Changes to a minibinder against a tetrahydropterin synthase

The target is 6-pyruvoyltetrahydropterin/6-carboxytetrahydropterin synthase from Micromonosporaceae.

Target sequence: MSYVVEVEHRFRAVQGLPSPVRAARGQSLLAPGEGVEVAVRAGVAFDDEQLTARGWFFDTDAAAAELERCCAGLGARPWTELFDFRPTFELVARHVHGRLAASLPQLAYVEIRDVTFGVTTRYAPKAGGQPS

Starting binder sequence: SLARRSEAELRVFFRDLVRDMARQNGITFSDEQIERAVSFLVAFVAANPDQAEDSVEAIRDGNFDR

Predicted starting complex, target first:
């Protein structure tokens, strides 16, 4: 893959989980009702052969809008109320990838940056449509 | 029940909780790190009595990210 185009949407999210490991390391205990700023990013990968005559592959503004639509509920309620799985950044990134993959062909990854703690989590399933 | 415990009782309880959590997750903490976490949890119970039992149970059940 010669190119990756990444679209991003930022919002405040409440994960709803306590932070006992961070507390033990002196990083502060976030109460479950506190939030962090997140940046959700989706990367679409493609090759030179896929460029149109105009030198681009796809409508990046439409892709950004689809990412925003996909994320719209993630800022509205604590993730522990939205999901029936433990909503770690790893599992939420995988969830968002699953939702976007139908709308964004050649979606290579989704990542979620916890801007508050400076940690980026990327979910990148293997190429070739590998089932997870 | 946690809000009714003395600070000394809470510290004993939270030392066990933090040590068990570390063991279950393969984490090594120094004694200083354990005492820091215990002090945060004691302060958390005092400041958030309405969330204390649920948050502690979540930690015990492994329902936490980090």
């Amino acid at each position: 893959m010669s190119y990756v185009v990444e679209v991003e949407h930022r919002f405040r999210a409440v994960q709803g989980l306590p932070s006992p490991v961070r507390a033990a390391r002196g990083q502060s205990l976030l109460a479950p009702g506190e939030g962090v700023e997140v940046a959700v990013r989706a990367g679409v990968a493609f090759d030179d052969e896929q460029l149109t005559a105009r030198g681009w592959f796809f409508d990046t503004d439409a892709a950004a809008a689809e990412l925003e639509r996909c994320c719209a509920g993630l800022g509205a309620r604590p993730w522990t109320e939205l999901f029936d799985f433990r909503p770690t950044f790893e599992l939420v990134a995988r969830h968002v990838h699953g939702r976007l993959a139908a709308s964004l062909p050649q979606l290579a990854y989704v990542e979620i940056r916890d801007v508050t703690f400076g940690v980026t989590t990327r979910y990148a399933p293997k190429a070739g449509g590998q089932p997870s | 029940s946690l809000a009714r415990r003395s600070e000394a009782e809470l510290r004993v309880f939270f030392r066990d909780l933090v040590r068990d959590m570390a063991r279950q997750n393969g984490i090594t903490f120094s004694d200083e790190q354990i005492e820091r976490a215990v002090s945060f949890l004691v302060a958390f119970v005092a400041a958030n009595p309405d969330q204390a039992e649920d948050s502690v149970e979540a930690i015990r059940d492994g329902n936490f990210d980090r």

All structures and binding outcomes described here are computed predictions, not measurements.

Which direction does predicted binding move with F29Y? Downward. Phe29, in a binder loop, rests against the target's Val21 and Ala24. Tyrosine adds a hydroxyl that may be poorly accommodated beside these nonpolar side chains, although the mutant cannot be placed reliably on the target. The starting design remains the parent sequence, the best so far and the basis for the next mutant.

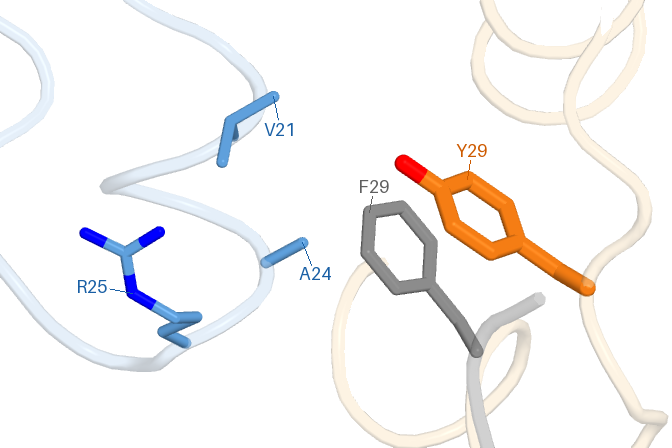
F29Y is shown with the old side chain in gray, the new one in orange, and target residues Val21, Ala24 and Arg25 in blue. Throughout, dashed lines are the polar contacts of just the one model drawn; the text counts only contacts that most of the models share.

Should I expect F44E to boost binding? No, expect about the same affinity. Phe44, in the binder's second helix, lies against the target's Ala31, which glutamate only grazes. That contact seems to contribute little in this arrangement, and the parent sequence keeps phenylalanine.

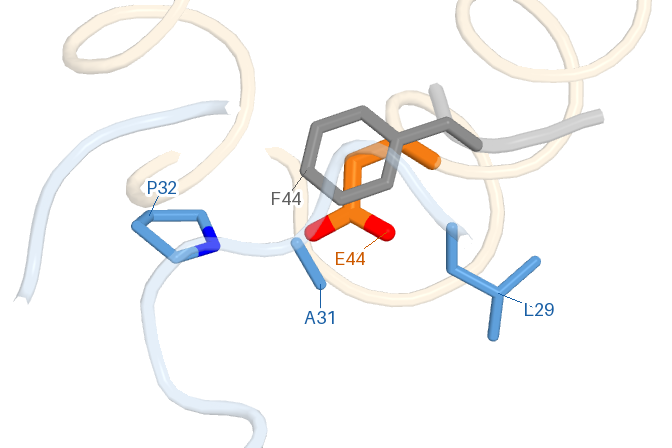
F44E is shown with target residues Leu29, Ala31 and Pro32.

How would you describe the impact of F40E on binding? Positive, the prediction says. In the binder's second helix, Phe40 contacts the target's Ala23 and Ser28. With glutamate the binder shifts, and the new side chain lies along target Ser28 and Leu29, hydrogen bonding to the backbone of Leu29 and Leu30. A carboxylate can accept bonds from backbone amides, which plausibly explains the gain. Elsewhere, binder Met21 trades target Val21 for Leu29, and target Pro20 gains binder Asn25 and Ile27 as partners while losing Ile59. This mutant becomes the parent sequence.

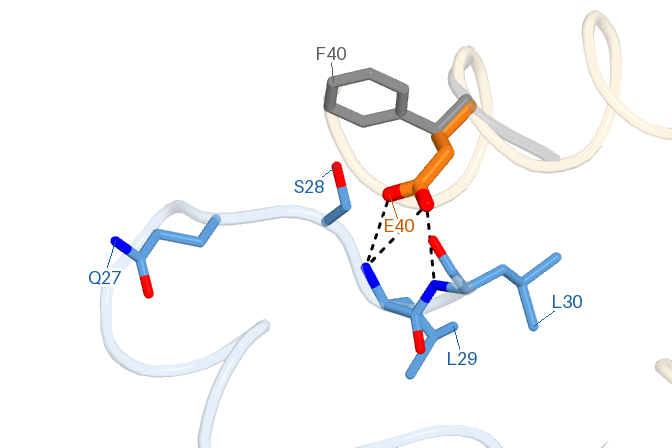
F40E is shown with target residues Gln27 to Leu30, the old binder laid onto the new pose.

Relative to the parent sequence, is the mutant with L41Y and N48Q a tighter or a looser binder? Looser, as modelled. Leu41, in the binder's second helix, nestles against target Leu29 and Leu30, while the binder's loop residue Asn48 only brushes target Gly33. A bulky, partly polar ring may fit poorly against the leucines, but there is no dependable structure and the changes cannot be separated. Neither is kept.

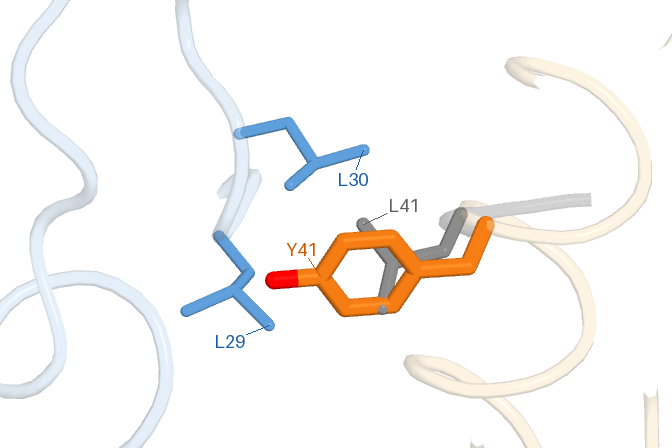
L41Y is shown with target residues Leu29 and Leu30.

Would E40F with R66A be considered affinity-maturing? No, the pair is predicted to erode affinity severely. Restoring phenylalanine removes binder Glu40's hydrogen bonds to the target backbone. Trimming the binder's terminal Arg66 removes the side chain that touches target Val21 and forms a salt bridge with Glu90. Either loss could be why no convincing complex emerges, and the parent sequence stands.

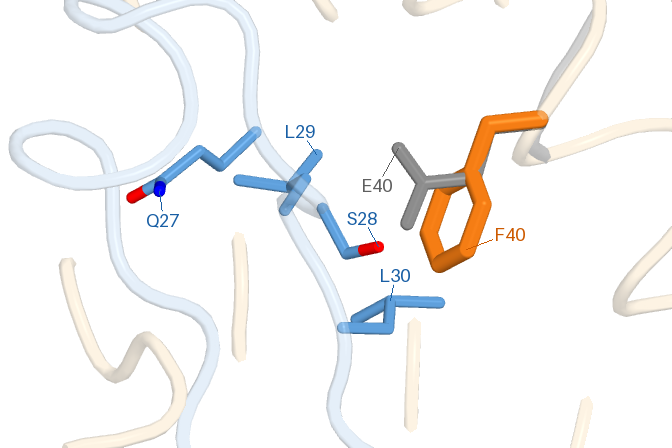
E40F is shown with target residues Gln27 to Leu30, the mutant laid onto the earlier pose.

How does I27V perform against the parent sequence? It is predicted to underperform by a wide margin. The binder's loop residue Ile27 meets target Pro20 and Ala24. Valine is one carbon smaller and may not reach across this nonpolar patch, though the mutant's placement is too uncertain to confirm that. Isoleucine stays.

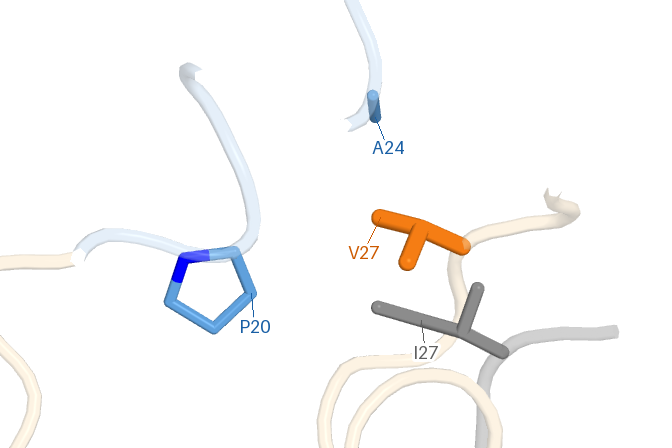
I27V is shown with target residues Pro20 and Ala24.

Which direction does predicted binding move with N63D and D65N together? Sharply downward. In the binder's tail, Asn63 hydrogen bonds to target Arg86. Binder Asp65 hydrogen bonds to target Gln15, touches Leu17 and pairs backbone to backbone with Pro18. Swapping amide and acid preserves net charge yet leaves no clear binding mode, suggesting that the location of each group matters. Both changes are dropped.

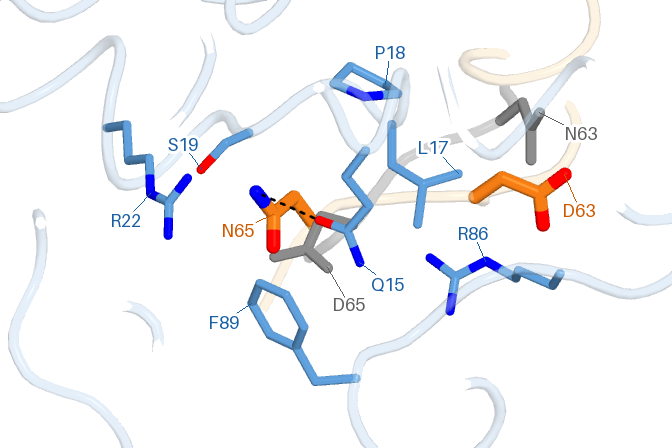
N63D and D65N are shown with target residues including Gln15, Leu17, Pro18 and Arg86.

Should I expect Q33M with E40T to boost binding? No, expect a decline. From the binder's second helix, Gln33 hydrogen bonds to the backbone of target Ala24, and Glu40 to that of target Leu29 and Leu30. Methionine lacks glutamine's hydrogen bond donor, and threonine is probably too short to replace glutamate. Either could be responsible, and the modelled complex is unreliable. The parent sequence is unchanged.

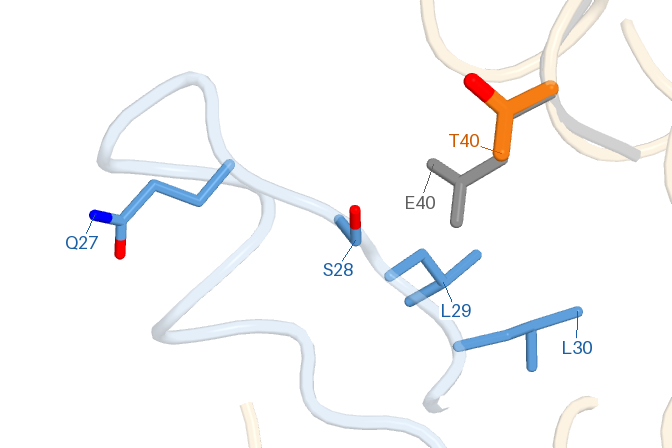
E40T is shown with target residues Gln27 to Leu30, the mutant laid onto the earlier pose.

How would you describe the impact of D65A on binding? Strongly negative, by prediction. Alanine in the binder's tail cannot hydrogen bond to target Gln15 and offers less surface to Leu17. Its backbone could in principle still pair with target Pro18, so the lack of a well-defined complex suggests that the side chain itself matters. Asp65 is retained.

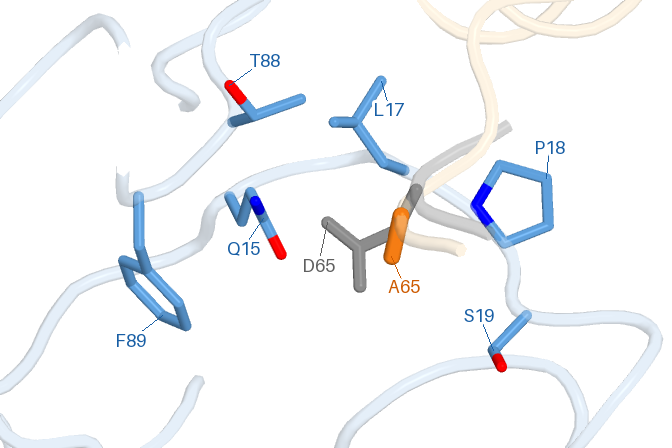
D65A is shown with target residues including Gln15, Leu17 and Pro18.

Is the mutant with L41F and N48S a tighter or a looser binder than the parent sequence? It is predicted to be much looser. Again a ring replaces binder Leu41 beside target Leu29 and Leu30, and again the binder's position is uncertain. Crowding is a reasonable guess, since binder Asn48 hardly reaches the target, but serine could also disturb that loop. Neither change carries forward.

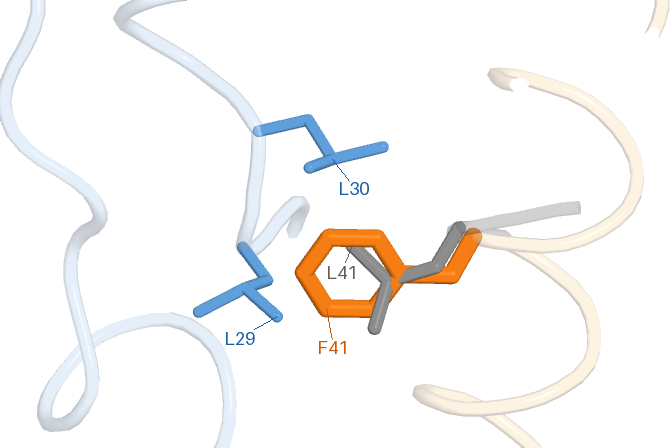
L41F is shown with target residues Leu29 and Leu30.

Would F29M be considered an affinity-maturing change? No, it greatly erodes predicted affinity. In the current parent sequence, the binder's Phe29 covers target Ala23 and Ala24. Methionine is also hydrophobic but yields no trustworthy complex. Its flexible chain may cover these small residues, or support the binder loop, less well than a flat, nonpolar ring. Phenylalanine stays.

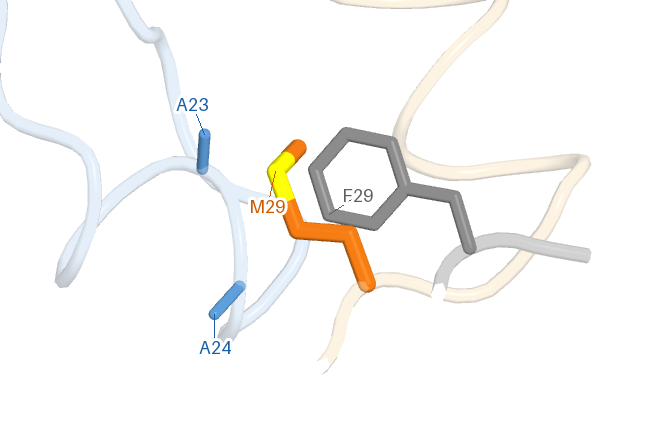
F29M is shown with target residues Ala23 and Ala24.

How does N63D alone compare with the parent sequence? It is expected to fall far short. Binder Asn63 hydrogen bonds to target Arg86, so an acid might seem a natural route to a salt bridge, yet the mutant finds no settled position. The contacts do not explain this. The change is discarded, and it shows that N63D can cause a large predicted loss without D65N.

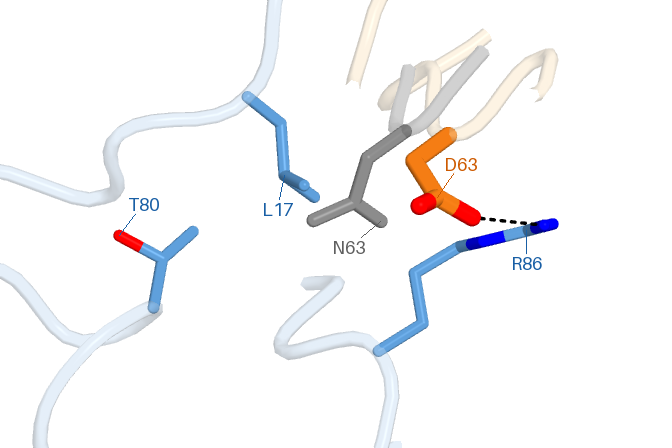
N63D is shown with target residues Leu17, Thr80 and Arg86.

Which direction does predicted binding move with F64Y? Downward. In the binder's tail, either ring sits against target Pro18 and Pro20. Elsewhere, some nonpolar contacts appear, such as binder Ile27 with target Val21, while target Gly33 loses its contact with binder Phe44 and its hydrogen bond from binder Gln51. The hydroxyl may alter how the whole binder sits, though the local contacts give no clear cause. Phe64 is kept.

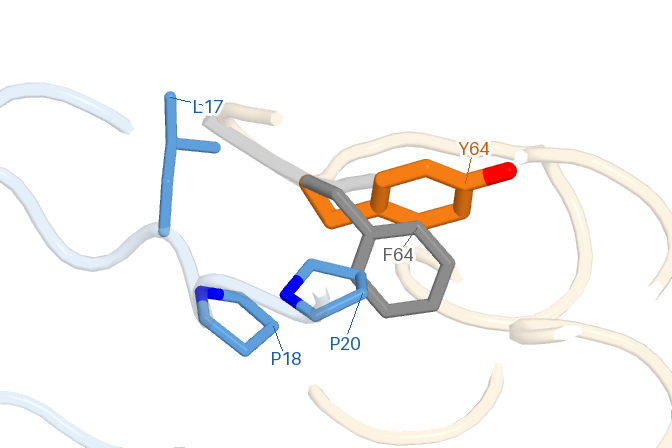
F64Y is shown with target residues Leu17, Pro18 and Pro20.

Should I expect M21Y to boost binding? No, expect it to weaken. Met21, in the binder's first helix, spans target Pro20 and Leu29, whereas tyrosine meets Val21 instead. The binder shifts, its Asn25 and Ile27 leaving target Pro20 while its Gln33 and Arg36 gain contact with target Ala24. The rigid ring probably cannot fit where methionine does, and the change is set aside.

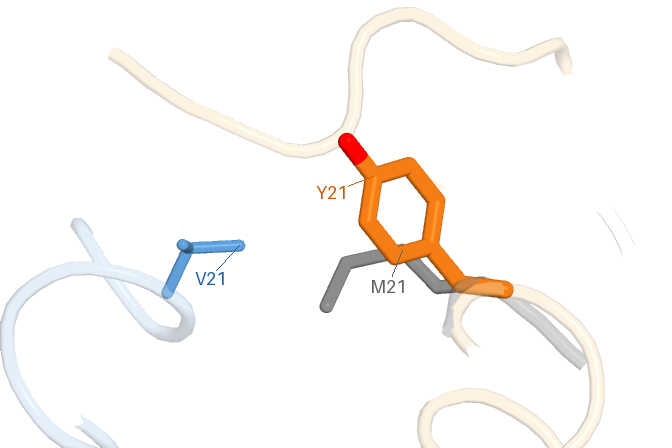
M21Y is shown with target residue Val21, the old binder laid onto the new pose.

How would you describe the impact of D65Q on binding? Very negative, according to the prediction. Binder Asp65 lies close against target Gln15 and Leu17, with its backbone bonded to that of target Pro18. Glutamine can still hydrogen bond, but it is longer and uncharged, and the mutant cannot be positioned with any certainty. Together with the alanine result, this suggests that the site needs aspartate's particular length, its charge or both. The parent sequence keeps Asp65.

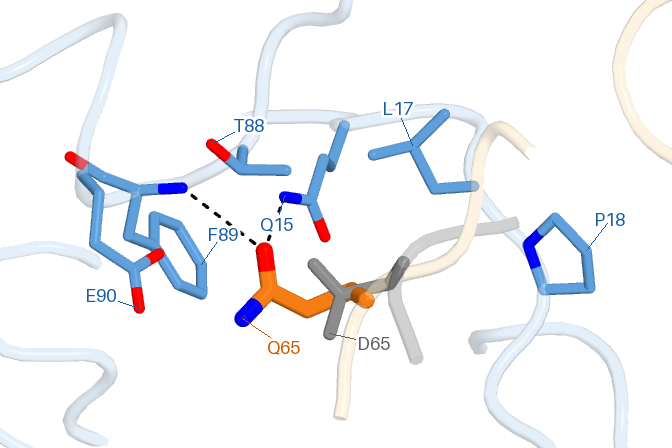
D65Q is shown with target residues including Gln15, Leu17 and Pro18.

Relative to the parent sequence, is the F44R mutant a tighter or a looser binder? Tighter, as computed. Binder Phe44 now lies against target Leu30 and Gly33. Arginine keeps the Leu30 contact and adds a hydrogen bond to the backbone of target Ala31, while binder Gln33 gains contact with target Ala24. A long carbon stem with a hydrogen bond donor at its tip seems to suit this site. Glutamate, which made little difference before the binder shifted, has no such donor. F44R joins F40E in the parent sequence.

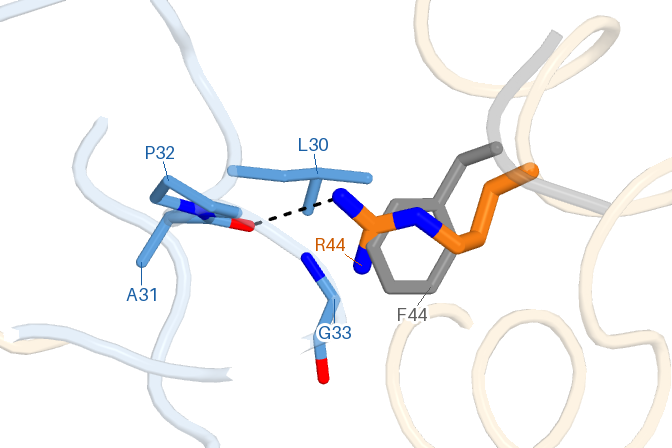
F44R is shown with target residues Leu30 to Gly33.

Would I27L with S55E be considered affinity-maturing? Yes, the pair is predicted to mature affinity. In the binder loop, leucine meets the same target residues as isoleucine now does, Pro20, Val21 and Ala24, and unlike valine it preserves the side chain's size. In the binder's third helix, Ser55 scarcely reaches target Pro18 and Leu30, whereas the longer glutamate rests against Leu30. Binder Asp65 meanwhile loses its contact with target Leu17. The gain could come from leucine's different branching, glutamate's reach or both, since neither is tried alone. Both changes enter the parent sequence.

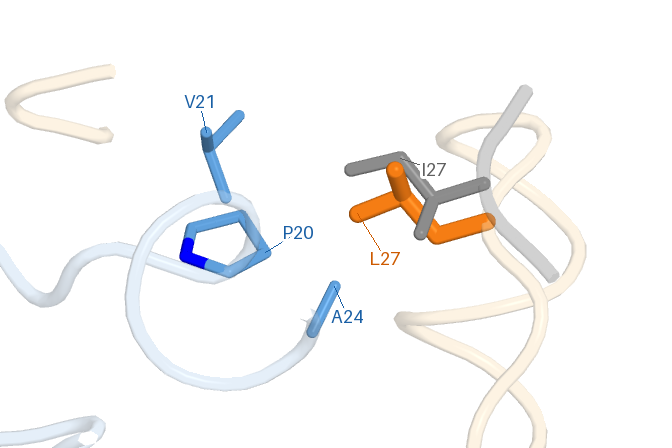
I27L is shown with target residues Pro20, Val21 and Ala24.

How does F29Q measure up to the parent sequence? It is predicted to perform far worse. Binder Phe29 at this stage covers target Pro20, Ala23 and Ala24. Glutamine brings a polar amide to this nonpolar surface, and no credible complex forms. With tyrosine and methionine also disfavored, the position appears to need a ring without a polar group, and phenylalanine remains.

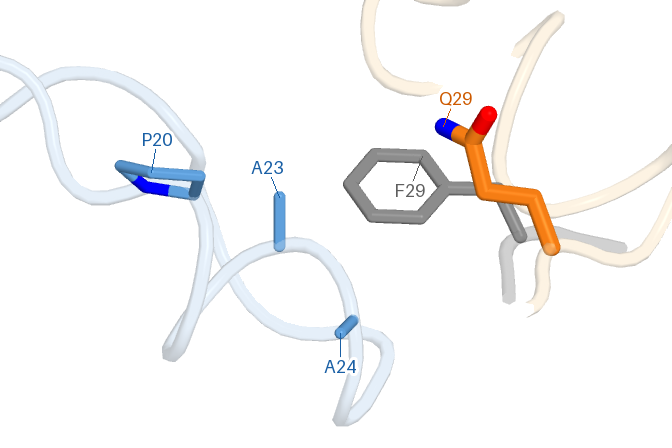
F29Q is shown with target residues Pro20, Ala23 and Ala24, the mutant laid onto the earlier pose.

Which direction does predicted binding move with R44L? Steeply downward. From the binder's second helix, leucine still touches target Leu30 but cannot make arginine's hydrogen bond to the backbone of target Ala31. Binder Gln51 also loses its bond to the backbone of target Gly33. Binder Glu40 gains a hydrogen bond to target Ser28, and binder Asp65 regains target Leu17, but these apparently do not compensate. Arginine's advantage therefore seems to lie in its polar tip, and the change is not kept.

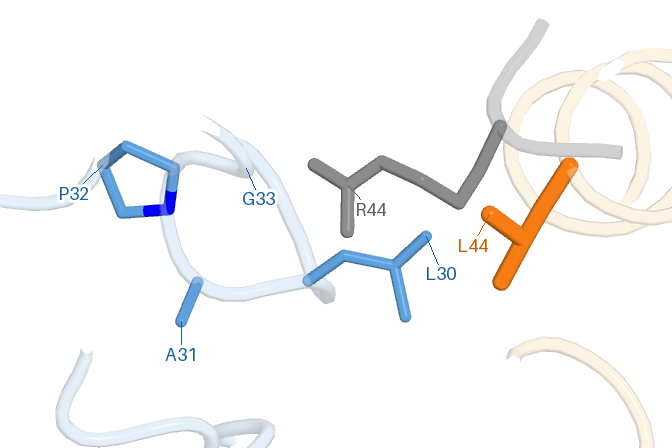
R44L is shown with target residues Leu30 to Gly33.

The best design overall carries I27L, F40E, F44R and S55E. It is predicted to bind far better than the starting design, and its interface is modelled with confidence.

Final binder sequence: SLARRSEAELRVFFRDLVRDMARQNGLTFSDEQIERAVSELVARVAANPDQAEDEVEAIRDGNFDR

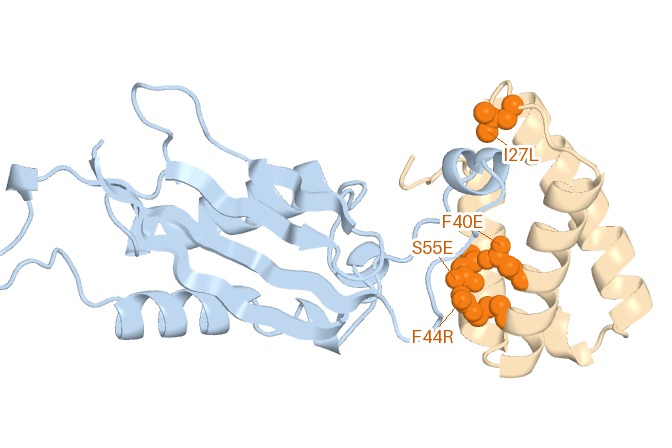
The whole final complex is shown with the target in pale blue, the binder in pale orange, and the side chains that differ from the start as orange spheres.

The predictions favor a binder that hydrogen bonds to the target's backbone between Ala24 and Gly33 while covering the nonpolar side chains nearby. The clearest gains come from long polar side chains in the binder's second helix: glutamate at position 40 for the backbone of target Leu29 and Leu30, and arginine at position 44 for that of target Ala31. Binder Gln33, Arg36 and Gln51 add further backbone bonds, though none is tested alone.

Against the target's nonpolar surface, from Pro18 and Pro20 to Leu29 and Leu30, the predictions favor closely matched hydrophobic side chains. On the binder these are methionine at position 21, a residue of leucine's or isoleucine's size at 27, and phenylalanine at 29 and 64. Leucine at 41 and glutamate at 55 are also favored, but only on the evidence of paired changes. In the binder's tail, the models prefer Asn63 facing target Arg86 and Asp65 facing target Gln15, and they retain a salt bridge from binder Arg66 to target Glu90.

The changes to avoid in the binder, by these predictions, are tyrosine at the hydrophobic positions tried, a smaller side chain at 27, loss of the ring at 29, purely nonpolar residues at 40 or 44, aspartate at 63, and neutral replacements for Asp65.